A minibinder against NADH dehydrogenase [ubiquinone] 1 alpha subcomplex assembly factor 3

The starting design was a three-helix minibinder of 73 residues, set against a monocot (Liliopsida) form of this assembly factor.

Target sequence: MVGGGGGGQRVATMLPYLVKTLRKESIRPSNRTLPSLRRTFSLYDQINLIDTVPEDQLRFQWYGDTGFTVNGVKYEGSLLVVENKLMTWVPKTFSEITPESLSVFKILRPVPEILILGCGRHIQPVSPQLRQFIRSTGMKLEAIDSRNASSTYNILSEEGRPVAAALLPYGVAS

Starting binder: GPEIFLELLFEIAEDAVEEGSDDRLEDVREVLKYFLKNLNAFKPDDPKSDEEIEEEAKEDAKELLEVIEEALQ

The structures and binding effects described here all came from computational prediction, and none was measured.

From the binder's first helix, Ile4, Phe5, Leu8 and Ile12 lay on a largely hydrophobic patch formed by the target's Met87, Val104, Ile107 and Leu108. The second helix ran from Ile107 toward Val90, with its Asp27 and Lys37 forming salt bridges to the target's Lys106 and Glu100. The third helix, with part of the first, met the target's N-terminal region. Each mutant was built on, and compared with, the baseline, meaning the best design up to that point. All substitutions were in the binder.

Mutant 1. Arginine 24 to alanine, with aspartate 60 to glutamate, was predicted to weaken binding sharply. In the second helix, Arg24 had hydrogen-bonded to the backbone of the target's Ile107 and lain against Arg109, despite their like charges. Asp60, in the third, had touched the target's Leu15. The mutant could not be placed reliably, perhaps because alanine was too short to replace Arg24's contacts.

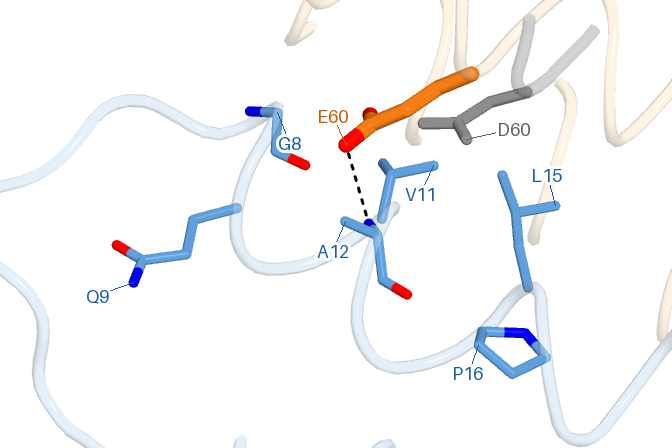
Aspartate 60 to glutamate near the target's Val11, Ala12 and Leu15, with the old side chain gray, the new one orange and target residues blue. Dashes in these pictures mark polar contacts in a single prediction; the text counts only contacts that most of the models share.

Mutant 2. With phenylalanine 5 to isoleucine and aspartate 27 to threonine, computed binding went down steeply. Phe5 had covered the target's Met87 and Val104, while Asp27 had paired with Lys106. No dependable pose emerged, and losing either the ring or the charge could have been responsible.

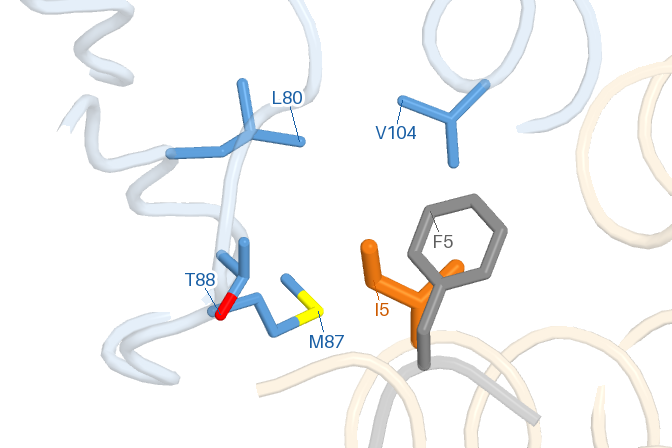
Phenylalanine 5 to isoleucine, overlaid on the earlier design's pose, beside the target's Met87 and Val104.

Mutant 3. Glutamate 56 to aspartate and glutamate 70 to aspartate left predicted binding about the same. Both sat in the third helix, where Glu56 had no lasting contact and Glu70 only grazed the target's Arg23, Ser26 and Ile27. Neither aspartate engaged the target, so shortening these acids apparently cost little, and the starting design remained the baseline.

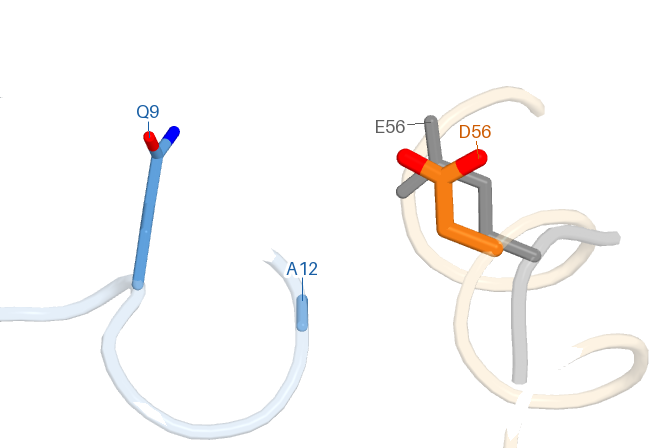
Glutamate 56 to aspartate, with the target's Gln9 and Ala12.

Mutant 4. The modelled interface improved with isoleucine 12 to methionine and arginine 24 to tryptophan. Ile12 had touched the target's Ile107, and the flexible methionine reached Leu108 as well. Trp24 kept the hydrogen bond to the Ile107 backbone and lay against both Ile107 and Arg109. A neutral ring plausibly suited Arg109 better than another positive charge, though the two contributions could not be separated. This became the baseline.

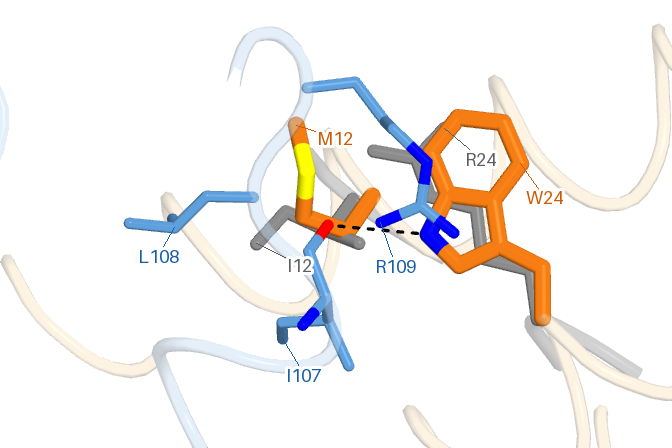
Arginine 24 to tryptophan and isoleucine 12 to methionine, around the target's Ile107, Leu108 and Arg109.

Mutant 5. Phenylalanine 10 to methionine, with glutamate 18 to glutamine, scored level with the baseline. In the first helix, Phe10 had rested on the target's Val19 and Glu18 had formed a salt bridge with Arg38. Neither replacement held a contact, which suggested that both interactions were dispensable. The baseline was retained.

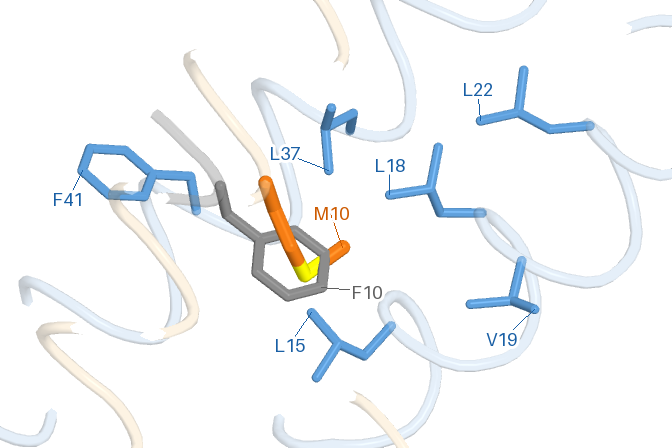
Phenylalanine 10 to methionine, near the target's Leu15, Val19 and Leu22.

Mutant 6. Phenylalanine 10 to leucine and glutamate 63 to alanine made no appreciable difference to computed binding. Both original residues had touched the target's Val19. As the pose shifted, Leu10 met the target's Leu37 instead, and Ala63 lost contact. Again Val19 seemed to matter little, and the substitutions were not kept.

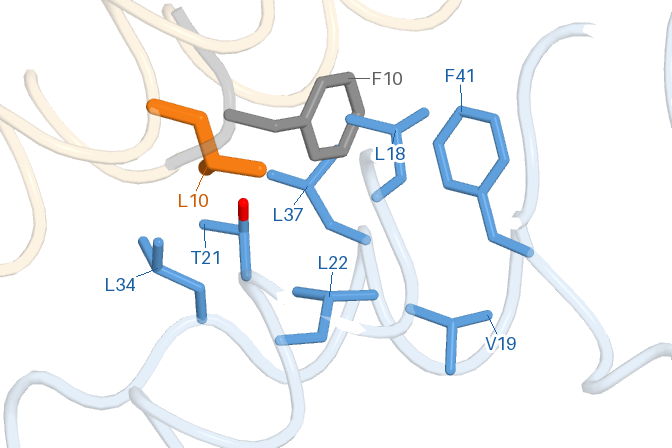
Leucine in place of phenylalanine 10, with the target's Val19, Leu34 and Leu37.

Mutant 7. Leucine 6 to alanine, together with glutamate 66 to asparagine, was expected to reduce affinity greatly. Neither position, in the first and third helices respectively, held the target before or after. The binder shifted, its Leu8 gaining the target's Met87 and its Phe10 losing Val19. These contacts did not explain so large a drop.

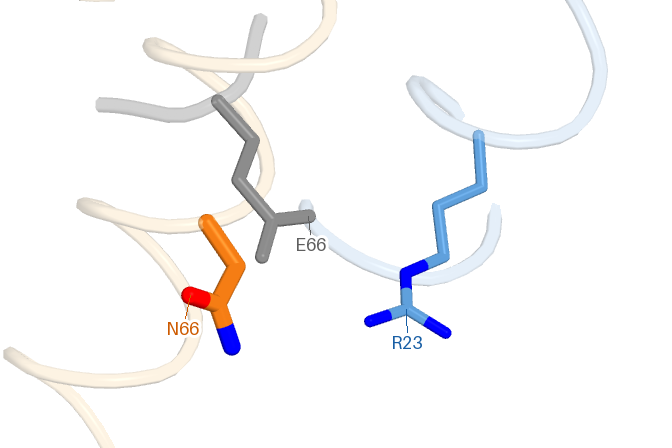
Glutamate 66 to asparagine, with the target's Arg23.

Mutant 8. Glutamate 14 to tryptophan and valine 17 to tyrosine scored below the baseline. Glu14 had only brushed the target's Arg38, whereas Trp14 settled on Phe41. Position 17 stayed free of the target, and the binder's Phe10 left Val19. A new aromatic contact from the first helix thus brought no net predicted benefit.

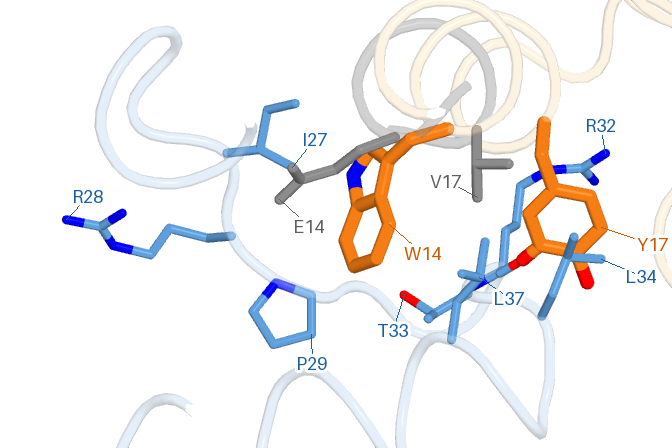
Glutamate 14 to tryptophan and valine 17 to tyrosine, near the target's Ile27, Leu34 and Leu37.

Mutant 9. The modelled interface deteriorated badly with leucine 8 to tyrosine and glutamate 66 to leucine. Leu8 had sat against the target's Leu108. Tyrosine kept that contact, reached Met87 and hydrogen-bonded to Glu83, but the binder's Ile4 came off Met87. The larger, more polar side chain may have fitted the patch poorly. However, position 66, though still out of contact, had now changed in two mutants with large predicted losses.

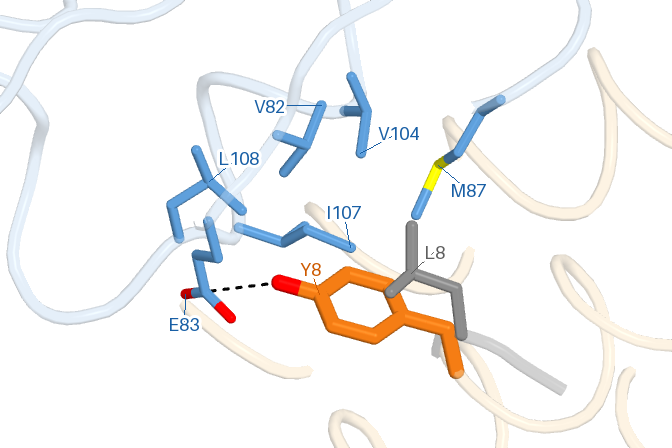
Leucine 8 to tyrosine, among the target's Glu83, Met87 and Leu108.

Mutant 10. For isoleucine 4 to leucine with tyrosine 34 to arginine, computed binding fell a long way. Ile4 had lain on the target's Lys85 and Met87, and Tyr34 had spanned Val90, Glu100 and Ser101. No trustworthy placement was found. Exchanging a broad ring for a flexible cation was the more drastic change, but it was not tested alone.

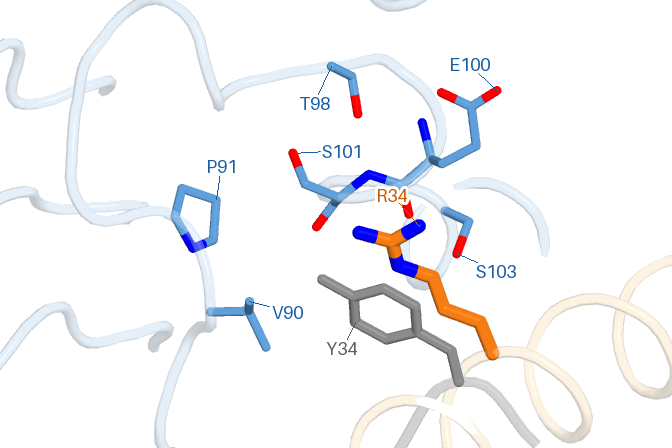
Tyrosine 34 to arginine, beside the target's Val90, Glu100 and Ser101.

Mutant 11. Leucine 8 to glutamate and aspartate 50 to serine were predicted to weaken binding severely. The binder took up a different pose, with Glu8 forming a salt bridge to the target's Lys85 in place of leucine's contact with Leu108. Position 50 stayed clear of the target. Like the tyrosine result, this suggested that the patch preferred a moderately sized, nonpolar residue at position 8.

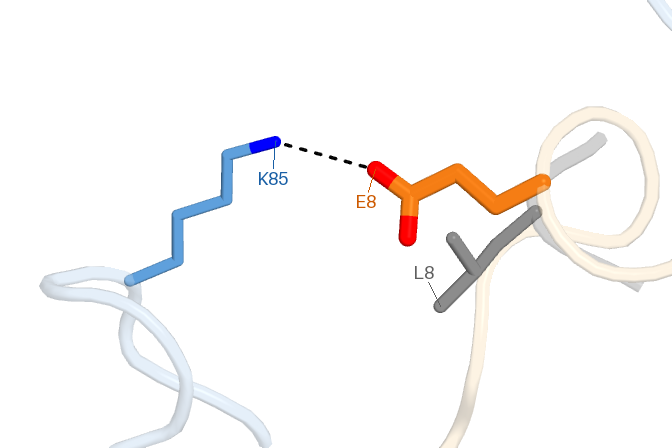
Leucine 8 to glutamate, with the old binder overlaid on the new pose and the target's Lys85 shown.

Mutant 12. Glutamate 70 to asparagine and alanine 71 to glutamate left expected affinity essentially unchanged. Neither original residue, near the end of the third helix, had gripped the target. Glu71 skimmed its Thr33, while the binder's Val67 gained Leu34 and Phe10 lost Val19. These peripheral contacts looked interchangeable, and the baseline stood.

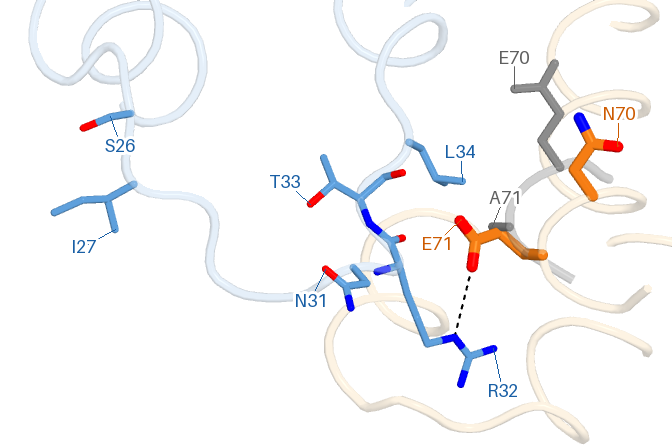
Alanine 71 to glutamate and glutamate 70 to asparagine, near the target's Ile27, Thr33 and Leu34.

Mutant 13. Glutamate 3 to aspartate, paired with aspartate 27 to threonine, scored far below the baseline. Glu3 had made no persistent contact, whereas Asp27 had formed the salt bridge to the target's Lys106, which neutral threonine could not do. Both Thr27 mutants now lacked a reliable pose, pointing to that lost charge as a likely cause.

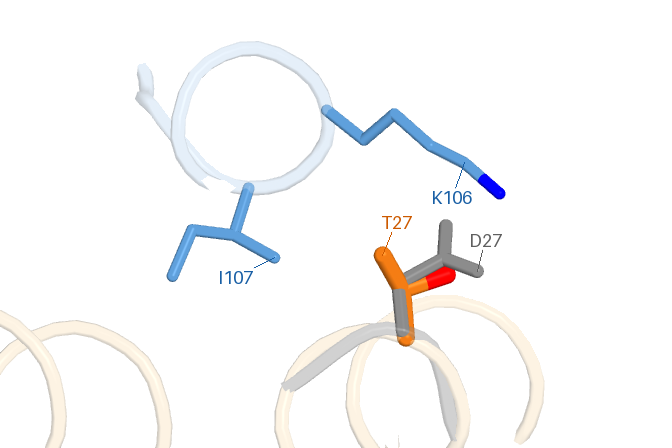
Aspartate 27 to threonine, superimposed on the earlier design's pose, with the target's Lys106 and Ile107.

Mutant 14. With aspartate 27 to glutamate and glutamine 73 to tryptophan, computed binding went down. Glu27 preserved the salt bridge to the target's Lys106 but lost aspartate's close packing against it. The terminal residue stayed out of contact, and the binder's Phe10 and Val67 found new N-terminal partners. The milder decline than with threonine suggested that charge mattered most at position 27, with length perhaps contributing.

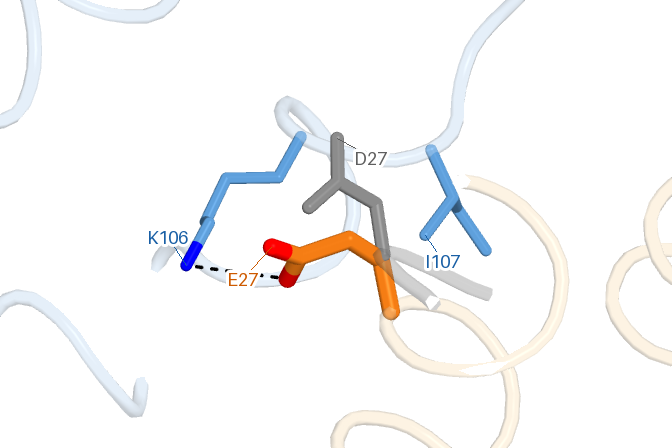
Aspartate 27 to glutamate, next to the target's Lys106 and Ile107.

Mutant 15. A large reduction in affinity was expected from phenylalanine 10 to methionine with valine 31 to glutamate. Val31 had nestled against the target's Ser103, Val104 and Ile107. Glutamate stayed there and added hydrogen bonds to Ser103 and the Val104 backbone, but the binder lost its salt bridges to Lys106 and Glu100, and its Tyr34 left Ser101. Met10, now on the target's Val11, Met14 and Leu15, had been tolerated earlier, so a charge in Val31's hydrophobic site was the likelier cause.

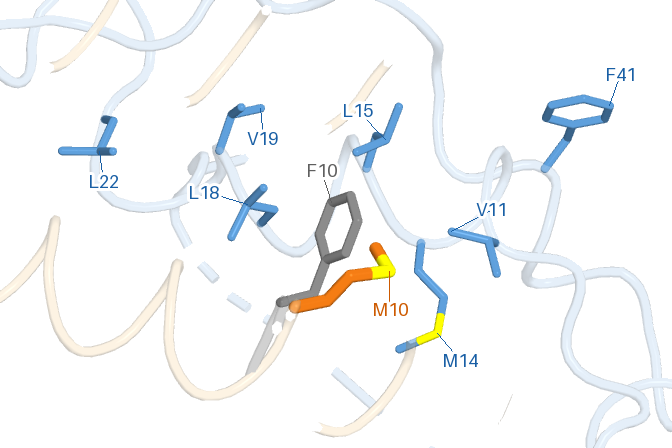
Phenylalanine 10 to methionine, with the target's Val11, Met14 and Leu15.

Mutant 16. Phenylalanine 5 to tyrosine and alanine 41 to lysine were predicted to strengthen binding. Tyr5 kept an aromatic ring on the target's Met87 and Val104. Lys41, like alanine, touched Val90, possibly through its longer hydrocarbon stem. The binder's Tyr34 slipped off Val90 and Phe10 off Val19, so the contacts offered no clear reason for the gain. Both substitutions entered the baseline.

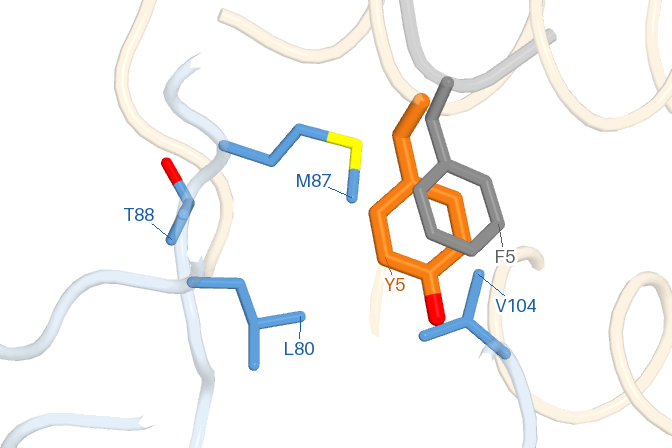
Phenylalanine 5 to tyrosine, against the target's Met87 and Val104.

Mutant 17. Computed binding went up with phenylalanine 42 to methionine and glutamate 54 to threonine. At the end of the second helix, Met42 met the same target residues as phenylalanine had, Thr88 and Val90, while position 54 remained away from the interface. The flexible chain may have fitted better, although neither substitution was isolated. Both were carried forward.

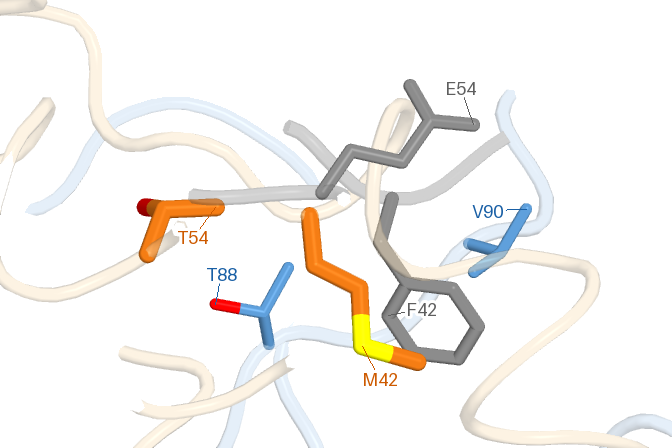
Phenylalanine 42 to methionine and glutamate 54 to threonine, with the target's Thr88 and Val90.

Mutant 18. Aspartate 15 to arginine and valine 67 to isoleucine scored about the same as the baseline. Neither position had been in steady contact. Arg15 hydrogen-bonded to the backbone of the target's Arg109 and Ile67 grazed Met14 and Leu18, but the binder's Asn38 left Val90. Gains and losses may have cancelled, and the pair was not adopted.

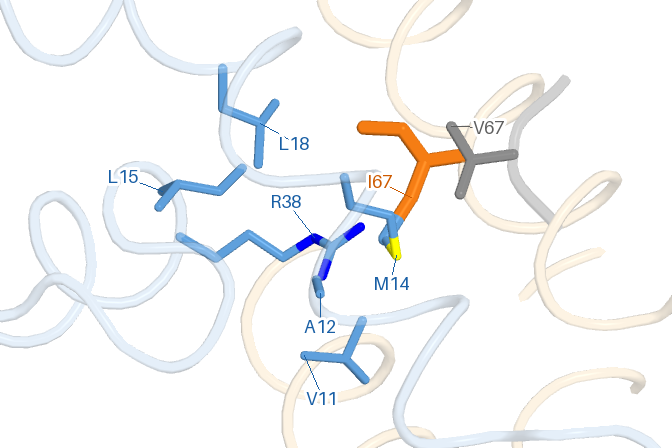
Valine 67 to isoleucine, near the target's Met14, Leu15 and Leu18.

The best design overall was mutant 17, carrying Tyr5, Met12, Trp24, Lys41, Met42 and Thr54. Its interface was modelled with confidence, and it scored far above the starting design.

Final binder: GPEIYLELLFEMAEDAVEEGSDDWLEDVREVLKYFLKNLNKMKPDDPKSDEEITEEAKEDAKELLEVIEEALQ

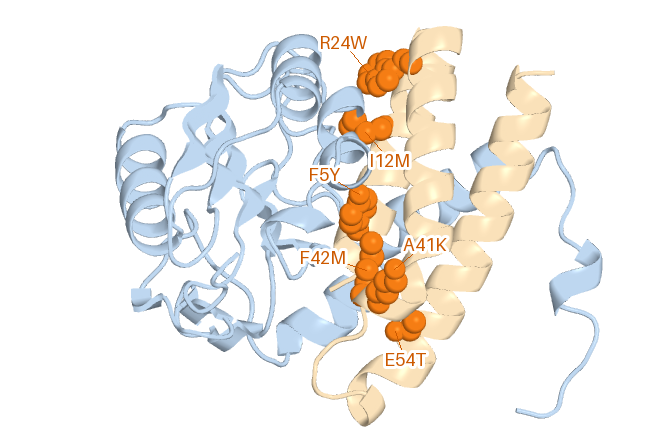
The whole final complex, with the target pale blue, the binder pale orange and side chains that differ from the start as orange spheres.

Taken together, the predictions favored a binder whose first two helices covered the target's Met87, Val104, Ile107 and Leu108. On the first helix, that meant Ile4, an aromatic ring at 5, leucine at 8 and methionine at 12. On the second, it meant tryptophan at 24 against the target's Ile107 and Arg109, small hydrophobic residues at 28 and 31, and Tyr34 over Glu100 and Ser101. Asp27 and Lys37 supplied opposite charges for the target's Lys106 and Glu100, while Asn38, Lys41 and Met42 gathered around Val90. Because substitutions came in pairs, each individual preference remained an inference.

The predictions argued against removing the acid at 27, trimming position 24 to alanine, or placing charged or bulky polar groups at 8 and 31, even when these made new hydrogen bonds or salt bridges. They also suggested caution with Leu6 and Glu66, for reasons the contacts did not reveal. Contacts with the target's N-terminal region came and went with little consistent effect, and the modelled interface did best when the hydrophobic patch stayed covered and its flanking charges stayed paired.